# A minibinder on the strand edge of a gamma-butyrobetaine hydroxylase-like domain

The starting design is a 63-residue minibinder that lays its third strand alongside a strand of its target, a gamma-butyrobetaine hydroxylase-like N-terminal domain-containing protein from Alphaproteobacteria.

Target: MPNTDAETVARPWPVELVFQASAKSLRARFDDGMTFEIPYELLRVESPSAEVQGHSAAGKKWVAGKGDVGVLRAEPVGRYAVRLIFDDGHDSGIFTWDWLYRLGRDQDRLLADYRRAVGET

Starting binder: GVKLLSMEVYPSKDDPNKLLLYYVIRKGGDITIYQIKNIPPEDLPEVIRRFFDDLFARELRSN

Here is the predicted structure of the unmutated complex.
């Protein structure tokens, strides 16, 4: 057995991230062959910043009204993340590659949870 | 057109003897980030040259 689980479970790396202004979505292609279309709305409402996630689960903010949010800039941070600057002024989210992958993979569930939290609860 | 917004080089996390290259470009209204990892340092000039040749050759052909 040549590898440990940590080494053989390669963390997916984005080879191409296209922030699509007209579609208001990120197309994220990863080195495992997966390609996701992630709405900017999801990136914004699931931003990993403390302003959104809070300091505990009870402090998470469910931000409404982000269906038309745009991305002005995307700035690589180190080797693992991108900082997104949204046109609503939110610029404190640093999205790791793992975070982006999970958003892409789990987007249907995450959007359903979000809509339940802001519109149905 | 196509505008290079930044180009950054780091040691690769997978192999610290290799390089990670990021490009950030704007094409129309879109922002694209490309990543090429595990580049042997001696290959970096050729990798950069090929990326720009392909990028700008496609742009000239499209226009």
């Amino acid at each position: 057995m040549p590898n440990t689980d940590a080494e053989t479970v390669a963390r997916p790396w984005p080879v191409e991230l296209v922030f699509q202004a007209s579609a208001k979505s990120l197309r994220a292609r990863f080195d495992d062959g997966m390609t996701f279309e992630i709405p900017y709305e999801l990136l914004r409402v699931e931003s990993p910043s403390a302003e959104v996630q809070g300091h505990s689960a009870a402090g998470k903010k469910w931000v409404a009204g982000k269906g038309d949010v745009g991305v002005l800039r995307a700035e690589p941070v180190g080797r693992y993340a991108v900082r997104l600057i949204f046109d609503d002024g939110h610029d404190s989210g640093i999205f790791t590659w793992d975070w982006l992958y999970r958003l892409g993979r789990d987007q249907d569930r995450l959007l359903a949870d979000y809509r339940r939290a802001v519109g149905e609860t | 057109g196509v505008k290079l917004l930044s180009m950054e080089v780091y040691p690769s996390k997978d192999d610290p003897n290799k390089l990670l290259l990021y490009y950030v470009i704007r094409k129309g209204g879109d922002i694209t980030i490309y990543q090429i990892k595990n580049i042997p340092p001696e290959d970096l000039p050729e990798v950069i040259r090929r990326f720009f040749d392909d990028l700008f050759a496609r742009e000239l052909r499209s226009n």

Binder residues Ile31, Ile33 and Gln35 pair, backbone to backbone, with the target's Phe19, Leu17 and Val15. The binder's first two strands lie against the target's Pro76 and the loop bearing Arg79. All structures and effects described here come from computation, and none has been measured.

Each mutant is compared with the parent sequence, the best design up to that point, and its changes are kept only if it improves on that parent.

## The second strand and its neighbour

In this model, valine in place of Tyr22 appears to leave the binder better at binding the target. The tyrosine hydrogen-bonds to the target backbone at Gly78 and Arg79 and leans on Arg79 and Trp97. Valine trades all this for contact with target Pro76. A small, branched side chain suits a strand and may let the surfaces fit more closely. Val22 joins the parent sequence.

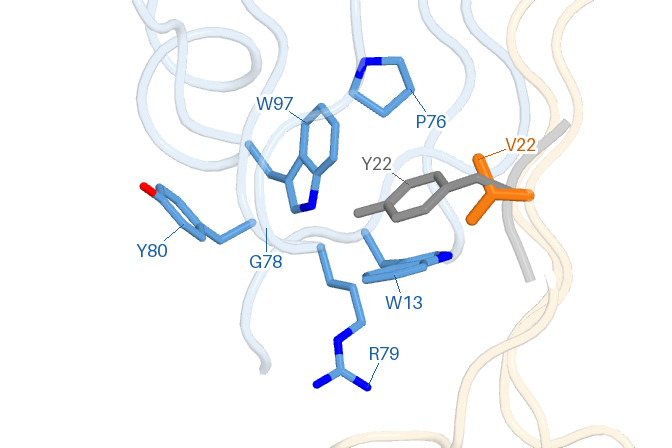
Valine (orange) in place of Tyr22 (gray), with target residues including Pro76, Arg79 and Trp97 in blue. These views use one predicted model apiece and draw its polar contacts as dashes; a bond that most other predictions lack is treated as absent in the text.

With glycine in place of Leu20, predicted affinity holds steady. Leucine touches the target's Trp13 and Arg79, while glycine makes no lasting contact, so this packing seems dispensable. Leu20 stays.

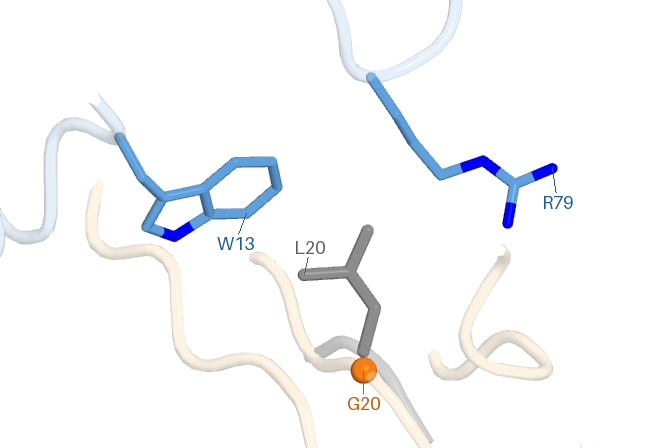
Glycine in place of Leu20, beside target Trp13 and Arg79.

Glutamate in place of both Leu20 and Ile33 is predicted to weaken binding greatly. The binder can no longer be placed reliably, so there are no new contacts to read. In the parent, Ile33 rests against the target's nonpolar Ala74 and Pro76, where burying a charge would probably be costly, though either glutamate could be responsible. Both are dropped.

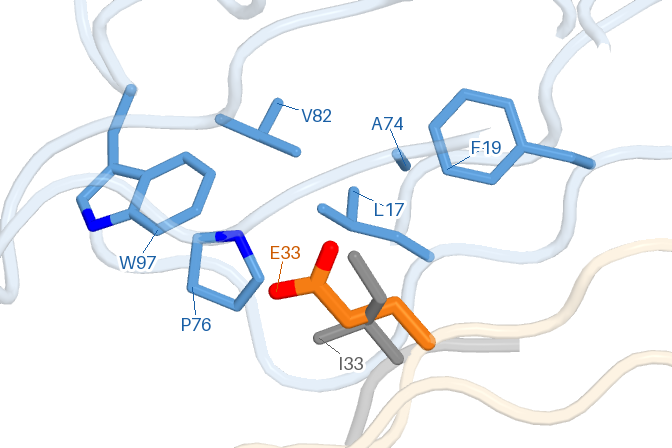
Glutamate in place of Ile33, among target Leu17, Ala74, Pro76 and Val82.

## The start of the third strand

The predicted effect of glutamine in place of Asp30 and phenylalanine in place of Ile31 is that binding gets weaker. Asp30 touches target Gln20 and hydrogen-bonds to the backbone of Ala21; glutamine meets target Val18 instead. Phenylalanine keeps the strand pairing and spreads from the target's Arg73 onto Phe19, Leu72 and Ala74. A broader contact does not guarantee a better design, and the parent stands.

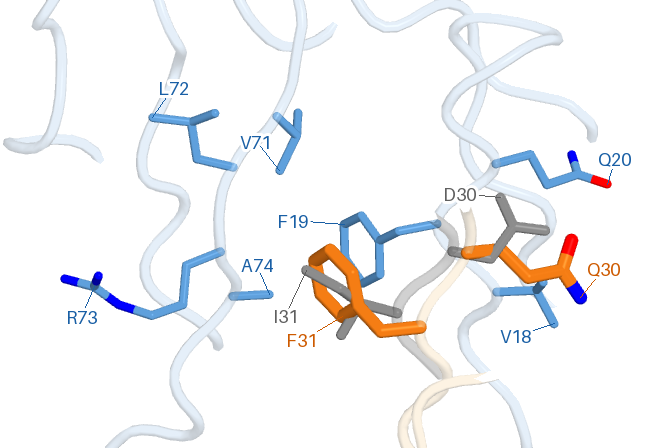
Glutamine in place of Asp30 and phenylalanine in place of Ile31, near target Val18, Phe19, Gln20 and Arg73.

## The first strand's end and the adjoining loop

Carrying glutamine in place of Pro11, the binder forms a modelled interaction about equal to the parent's. Either residue hydrogen-bonds to target Arg79 through its own backbone, which may be why the side chain matters little. Pro11 remains.

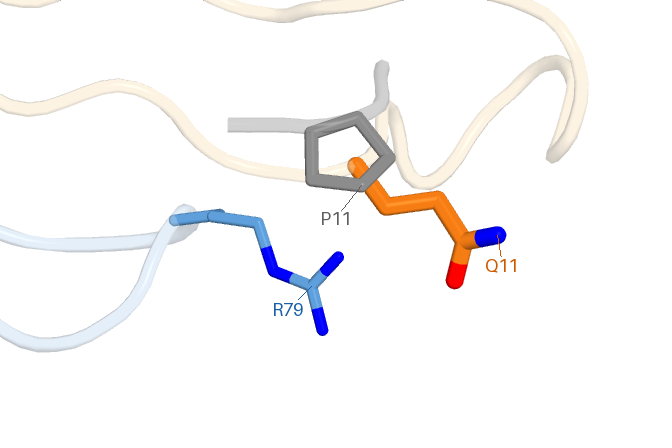
Glutamine in place of Pro11, beside target Arg79.

Proline in place of Lys13 appears, in the model, to make the binder better at binding. The lysine lies against target Arg79, bringing two positive charges together. Proline instead meets the target's aromatic Trp13 and Tyr80. Relief of repulsion, ring packing and a stiffer loop may all contribute. Pro13 is carried forward.

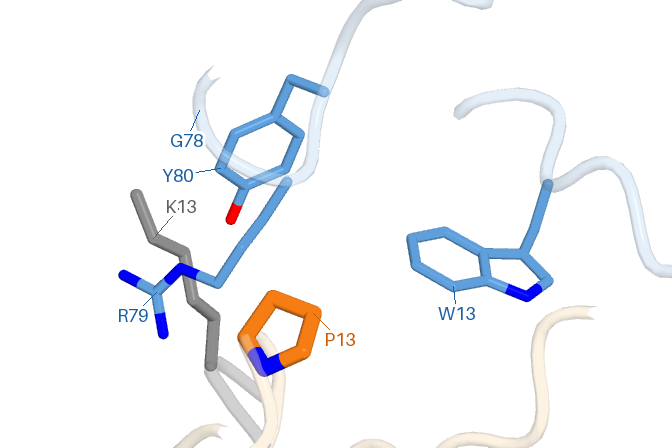
Proline in place of Lys13, with target Trp13, Arg79 and Tyr80.

## Along the third strand

When the binder takes asparagine in place of Thr32 and lysine in place of Tyr34, its computed affinity barely moves. Position 32 still touches target Val18, the lysine adds a salt bridge to target Glu16, and binder Ile31 gains contact with target Ala74. The bridge may only compensate for losing the ring. Neither change is kept.

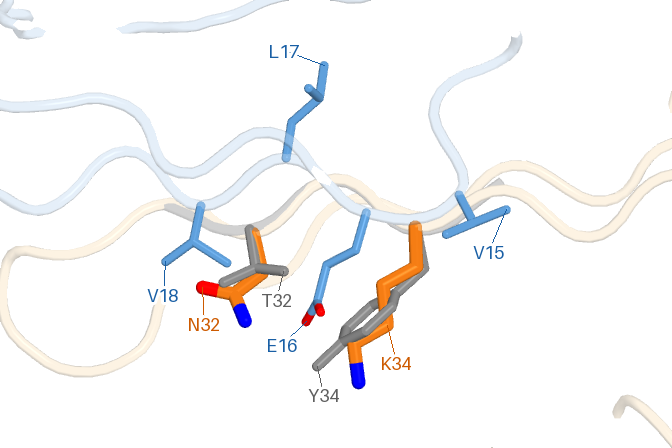
Asparagine in place of Thr32 and lysine in place of Tyr34, opposite target Val18 and Glu16.

Arginine in place of Tyr34, with threonine in place of Lys37, leaves predicted binding much as it is. Arginine also bridges to target Glu16 but comes near the target's Arg29, so attraction and repulsion may cancel. Threonine maintains the contact with target Trp13. The parent is unchanged.

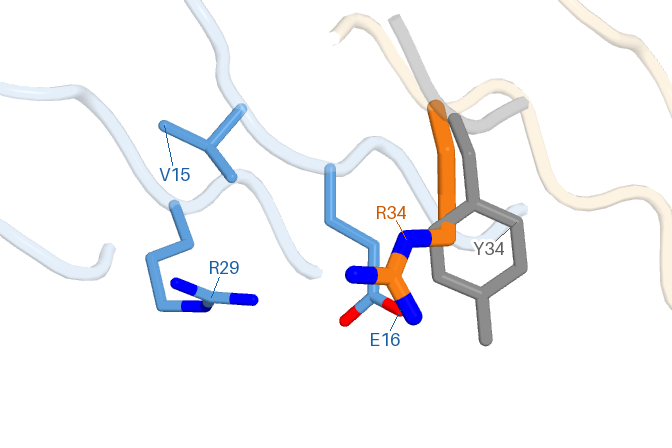
Arginine in place of Tyr34, near target Glu16 and Arg29.

The expected effect of lysine in place of Thr32 and phenylalanine in place of Ile33 is that binding gets weaker. Lysine still touches target Val18. Phenylalanine preserves the backbone pairing and the contacts with target Leu17 and Pro76, and also reaches Trp97. The ring may be too bulky here, but the contacts do not explain the loss. Both changes are discarded.

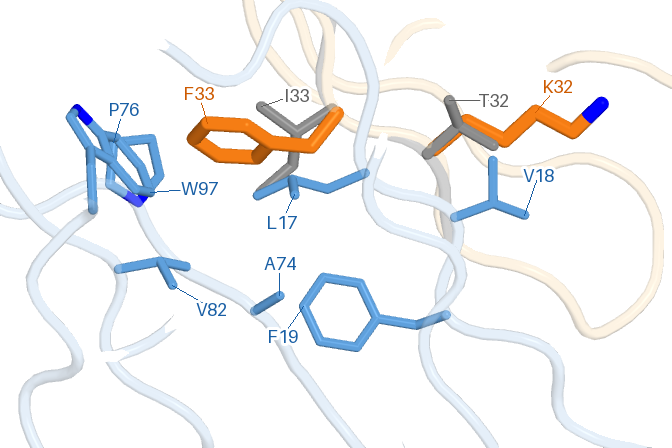
Lysine in place of Thr32 and phenylalanine in place of Ile33, with target Leu17, Val18, Pro76 and Trp97.

With methionine in place of Thr32 and isoleucine in place of Lys37, the computed interaction roughly matches the parent's. The new residues touch the same target partners, Val18 and Trp13, so extra hydrophobicity seems to buy nothing. Neither is adopted.

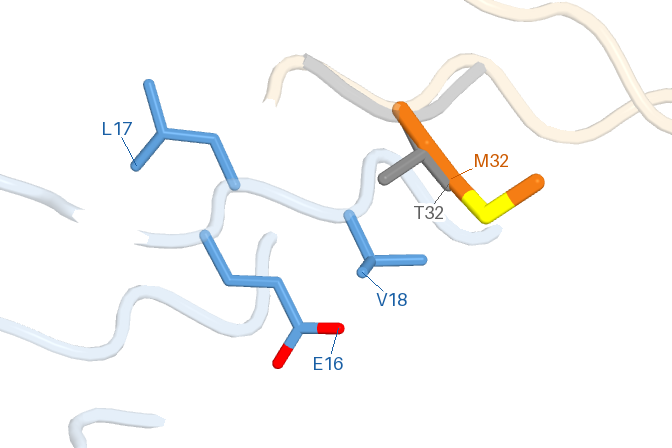
Methionine in place of Thr32, beside target Glu16, Leu17 and Val18.

## The first strand and the helix

In this model, leucine in place of Tyr10 and valine in place of Phe51 appear to improve binding. Tyrosine rests against target Arg79, whereas leucine only grazes Gly78 and Arg79. Position 51, in the binder's helix, has no persistent target contact before or after. The contacts do not account for the gain, and both changes enter the parent sequence together.

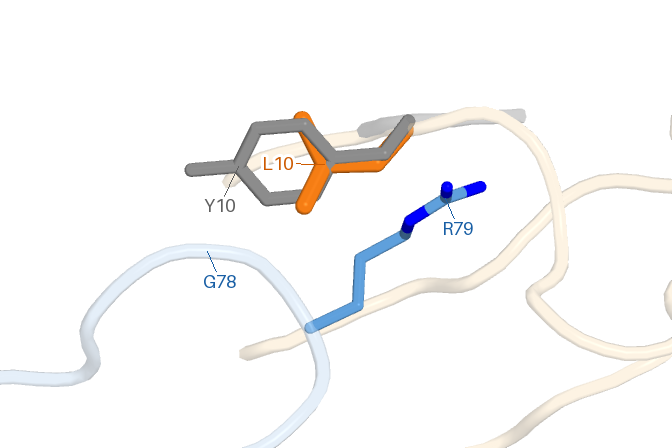
Leucine in place of Tyr10, near target Gly78 and Arg79.

## Around both ends of the paired strand

With aspartate in place of Gly29, predicted affinity stays about level. Either loop residue merely brushes the target's Phe19 and Ala21, which suggests a peripheral position. Gly29 is retained.

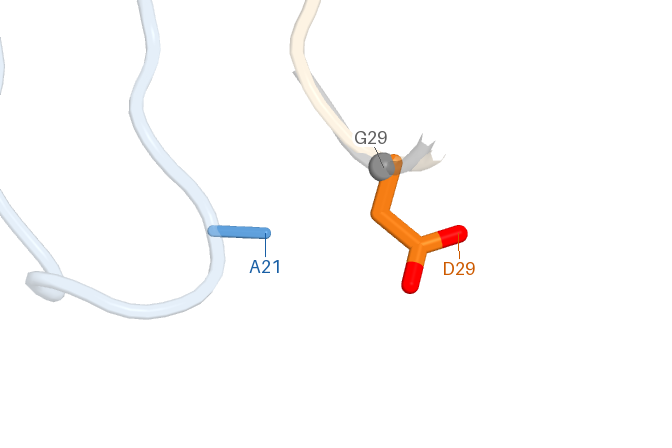
Aspartate in place of Gly29, beside target Ala21.

Glutamate in place of Lys27, with asparagine in place of Gln35, strengthens predicted binding. Position 27 has no regular target partner in either form. The shorter asparagine keeps the hydrogen bonds to the target's Pro14 and Val15, loses contact with Trp97, and adds a backbone hydrogen bond to Trp13, which it still touches. Binder Ile33 also reaches target Val82. The strand may seat more snugly, though the charge reversal could contribute too. Both changes are kept.

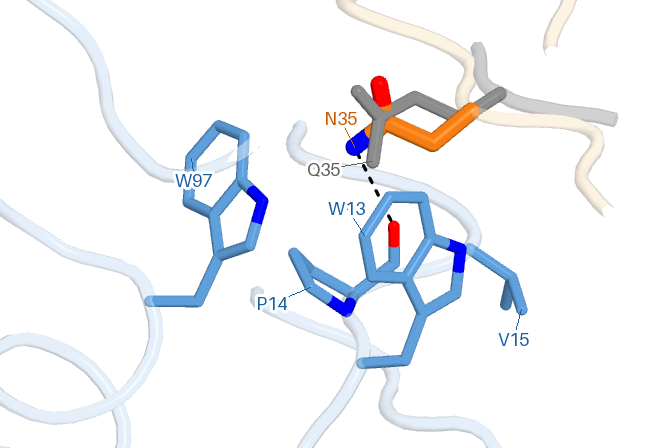
Asparagine in place of Gln35, with target Trp13, Pro14, Val15 and Trp97.

With leucine in place of Pro13 and arginine in place of Ile31, predicted binding gets much weaker. Leucine leaves the target's Trp13 and Tyr80 for Arg79. Arginine loses the backbone pairing with target Phe19 and lies against Val18, near the target's like-charged Arg27. The whole binder shifts: its Val22 and Val24 leave target Pro76, its Asp30 exchanges target Gln20 for hydrogen bonds to Ala21 and Ser22, and its Asp14 meets target Trp13. These new contacts apparently cannot replace the original seating, and the parent stands.

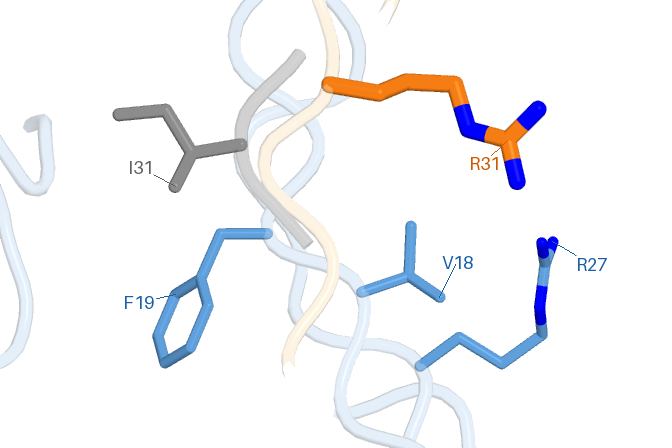
Arginine in place of Ile31, with the old binder laid onto the new pose, near target Val18, Phe19 and Arg27.

Carrying tyrosine in place of Leu10 and phenylalanine in place of Ile31, the binder forms a weaker modelled interaction than its parent. Both residues at position 10 touch target Arg79. Phenylalanine again spreads across the target's Phe19, Leu72, Arg73 and Ala74, while binder Ile33 loses its contact with Ala74. Both Phe31 mutants fare worse, hinting at crowding, but neither tests the ring alone. These changes are dropped.

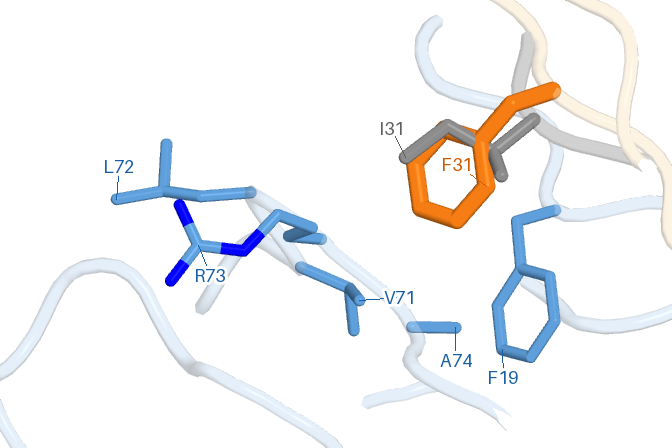
Phenylalanine in place of Ile31, against target Phe19, Leu72, Arg73 and Ala74.

In the model, tyrosine in place of both Pro11 and Lys37 leaves the binder no better or worse at binding. Tyr11 keeps the backbone hydrogen bond to target Arg79. Tyr37 gives up a salt bridge with target Asp31, lies along target residues Trp13 to Val15, and hydrogen-bonds to the backbone of Pro14. Binder Asp14 gains a salt bridge with target Arg11 and contact with Trp13, but binder Leu20 and Asn35 lose their hold on that tryptophan. Gains and losses seem to balance, and the parent is retained.

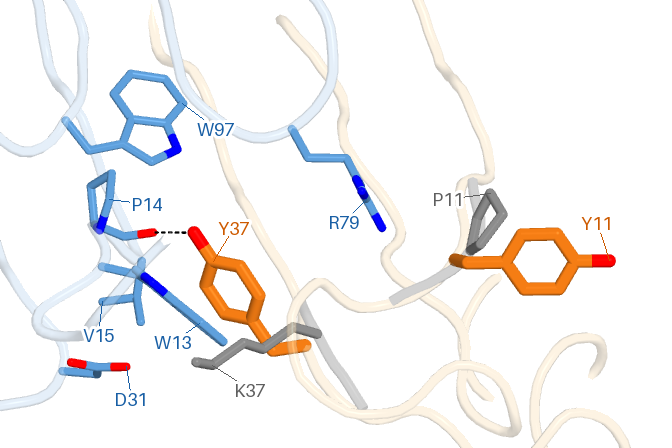
Tyrosine in place of Pro11 and Lys37, with target Trp13, Pro14, Asp31 and Arg79.

## The interface as a whole

The best design carries Leu10, Pro13, Val22, Glu27, Asn35 and Val51. It is predicted to bind far better than the start, with a confidently modelled interface.

Final binder: GVKLLSMEVLPSPDDPNKLLLVYVIREGGDITIYNIKNIPPEDLPEVIRRVFDDLFARELRSN

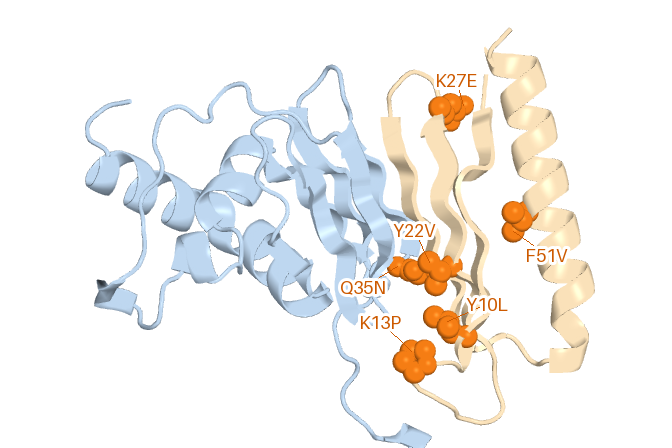
The final complex, with the target pale blue, the binder pale orange and side chains that differ from the start as orange spheres.

The predictions favor a binder whose positions 31, 33 and 35 pair with the target backbone at Phe19, Leu17 and Val15. Isoleucine suits 31 and 33, and the short amide of asparagine suits 35, at least alongside Glu27. They also favor a compact valine at 22 against target Pro76, and proline at 13 against target Trp13 and Tyr80. Leu10 and Val51 are supported as a pair.

Binder positions 11, 29, 32, 34 and 37 accept other side chains without predicted gain, and position 20 accepts glycine. The predictions argue against tyrosine at 22 and against lysine at 13, beside target Arg79. On the evidence of paired changes, charged or aromatic side chains at 31 and 33 are also best avoided, even when a ring touches more of the target.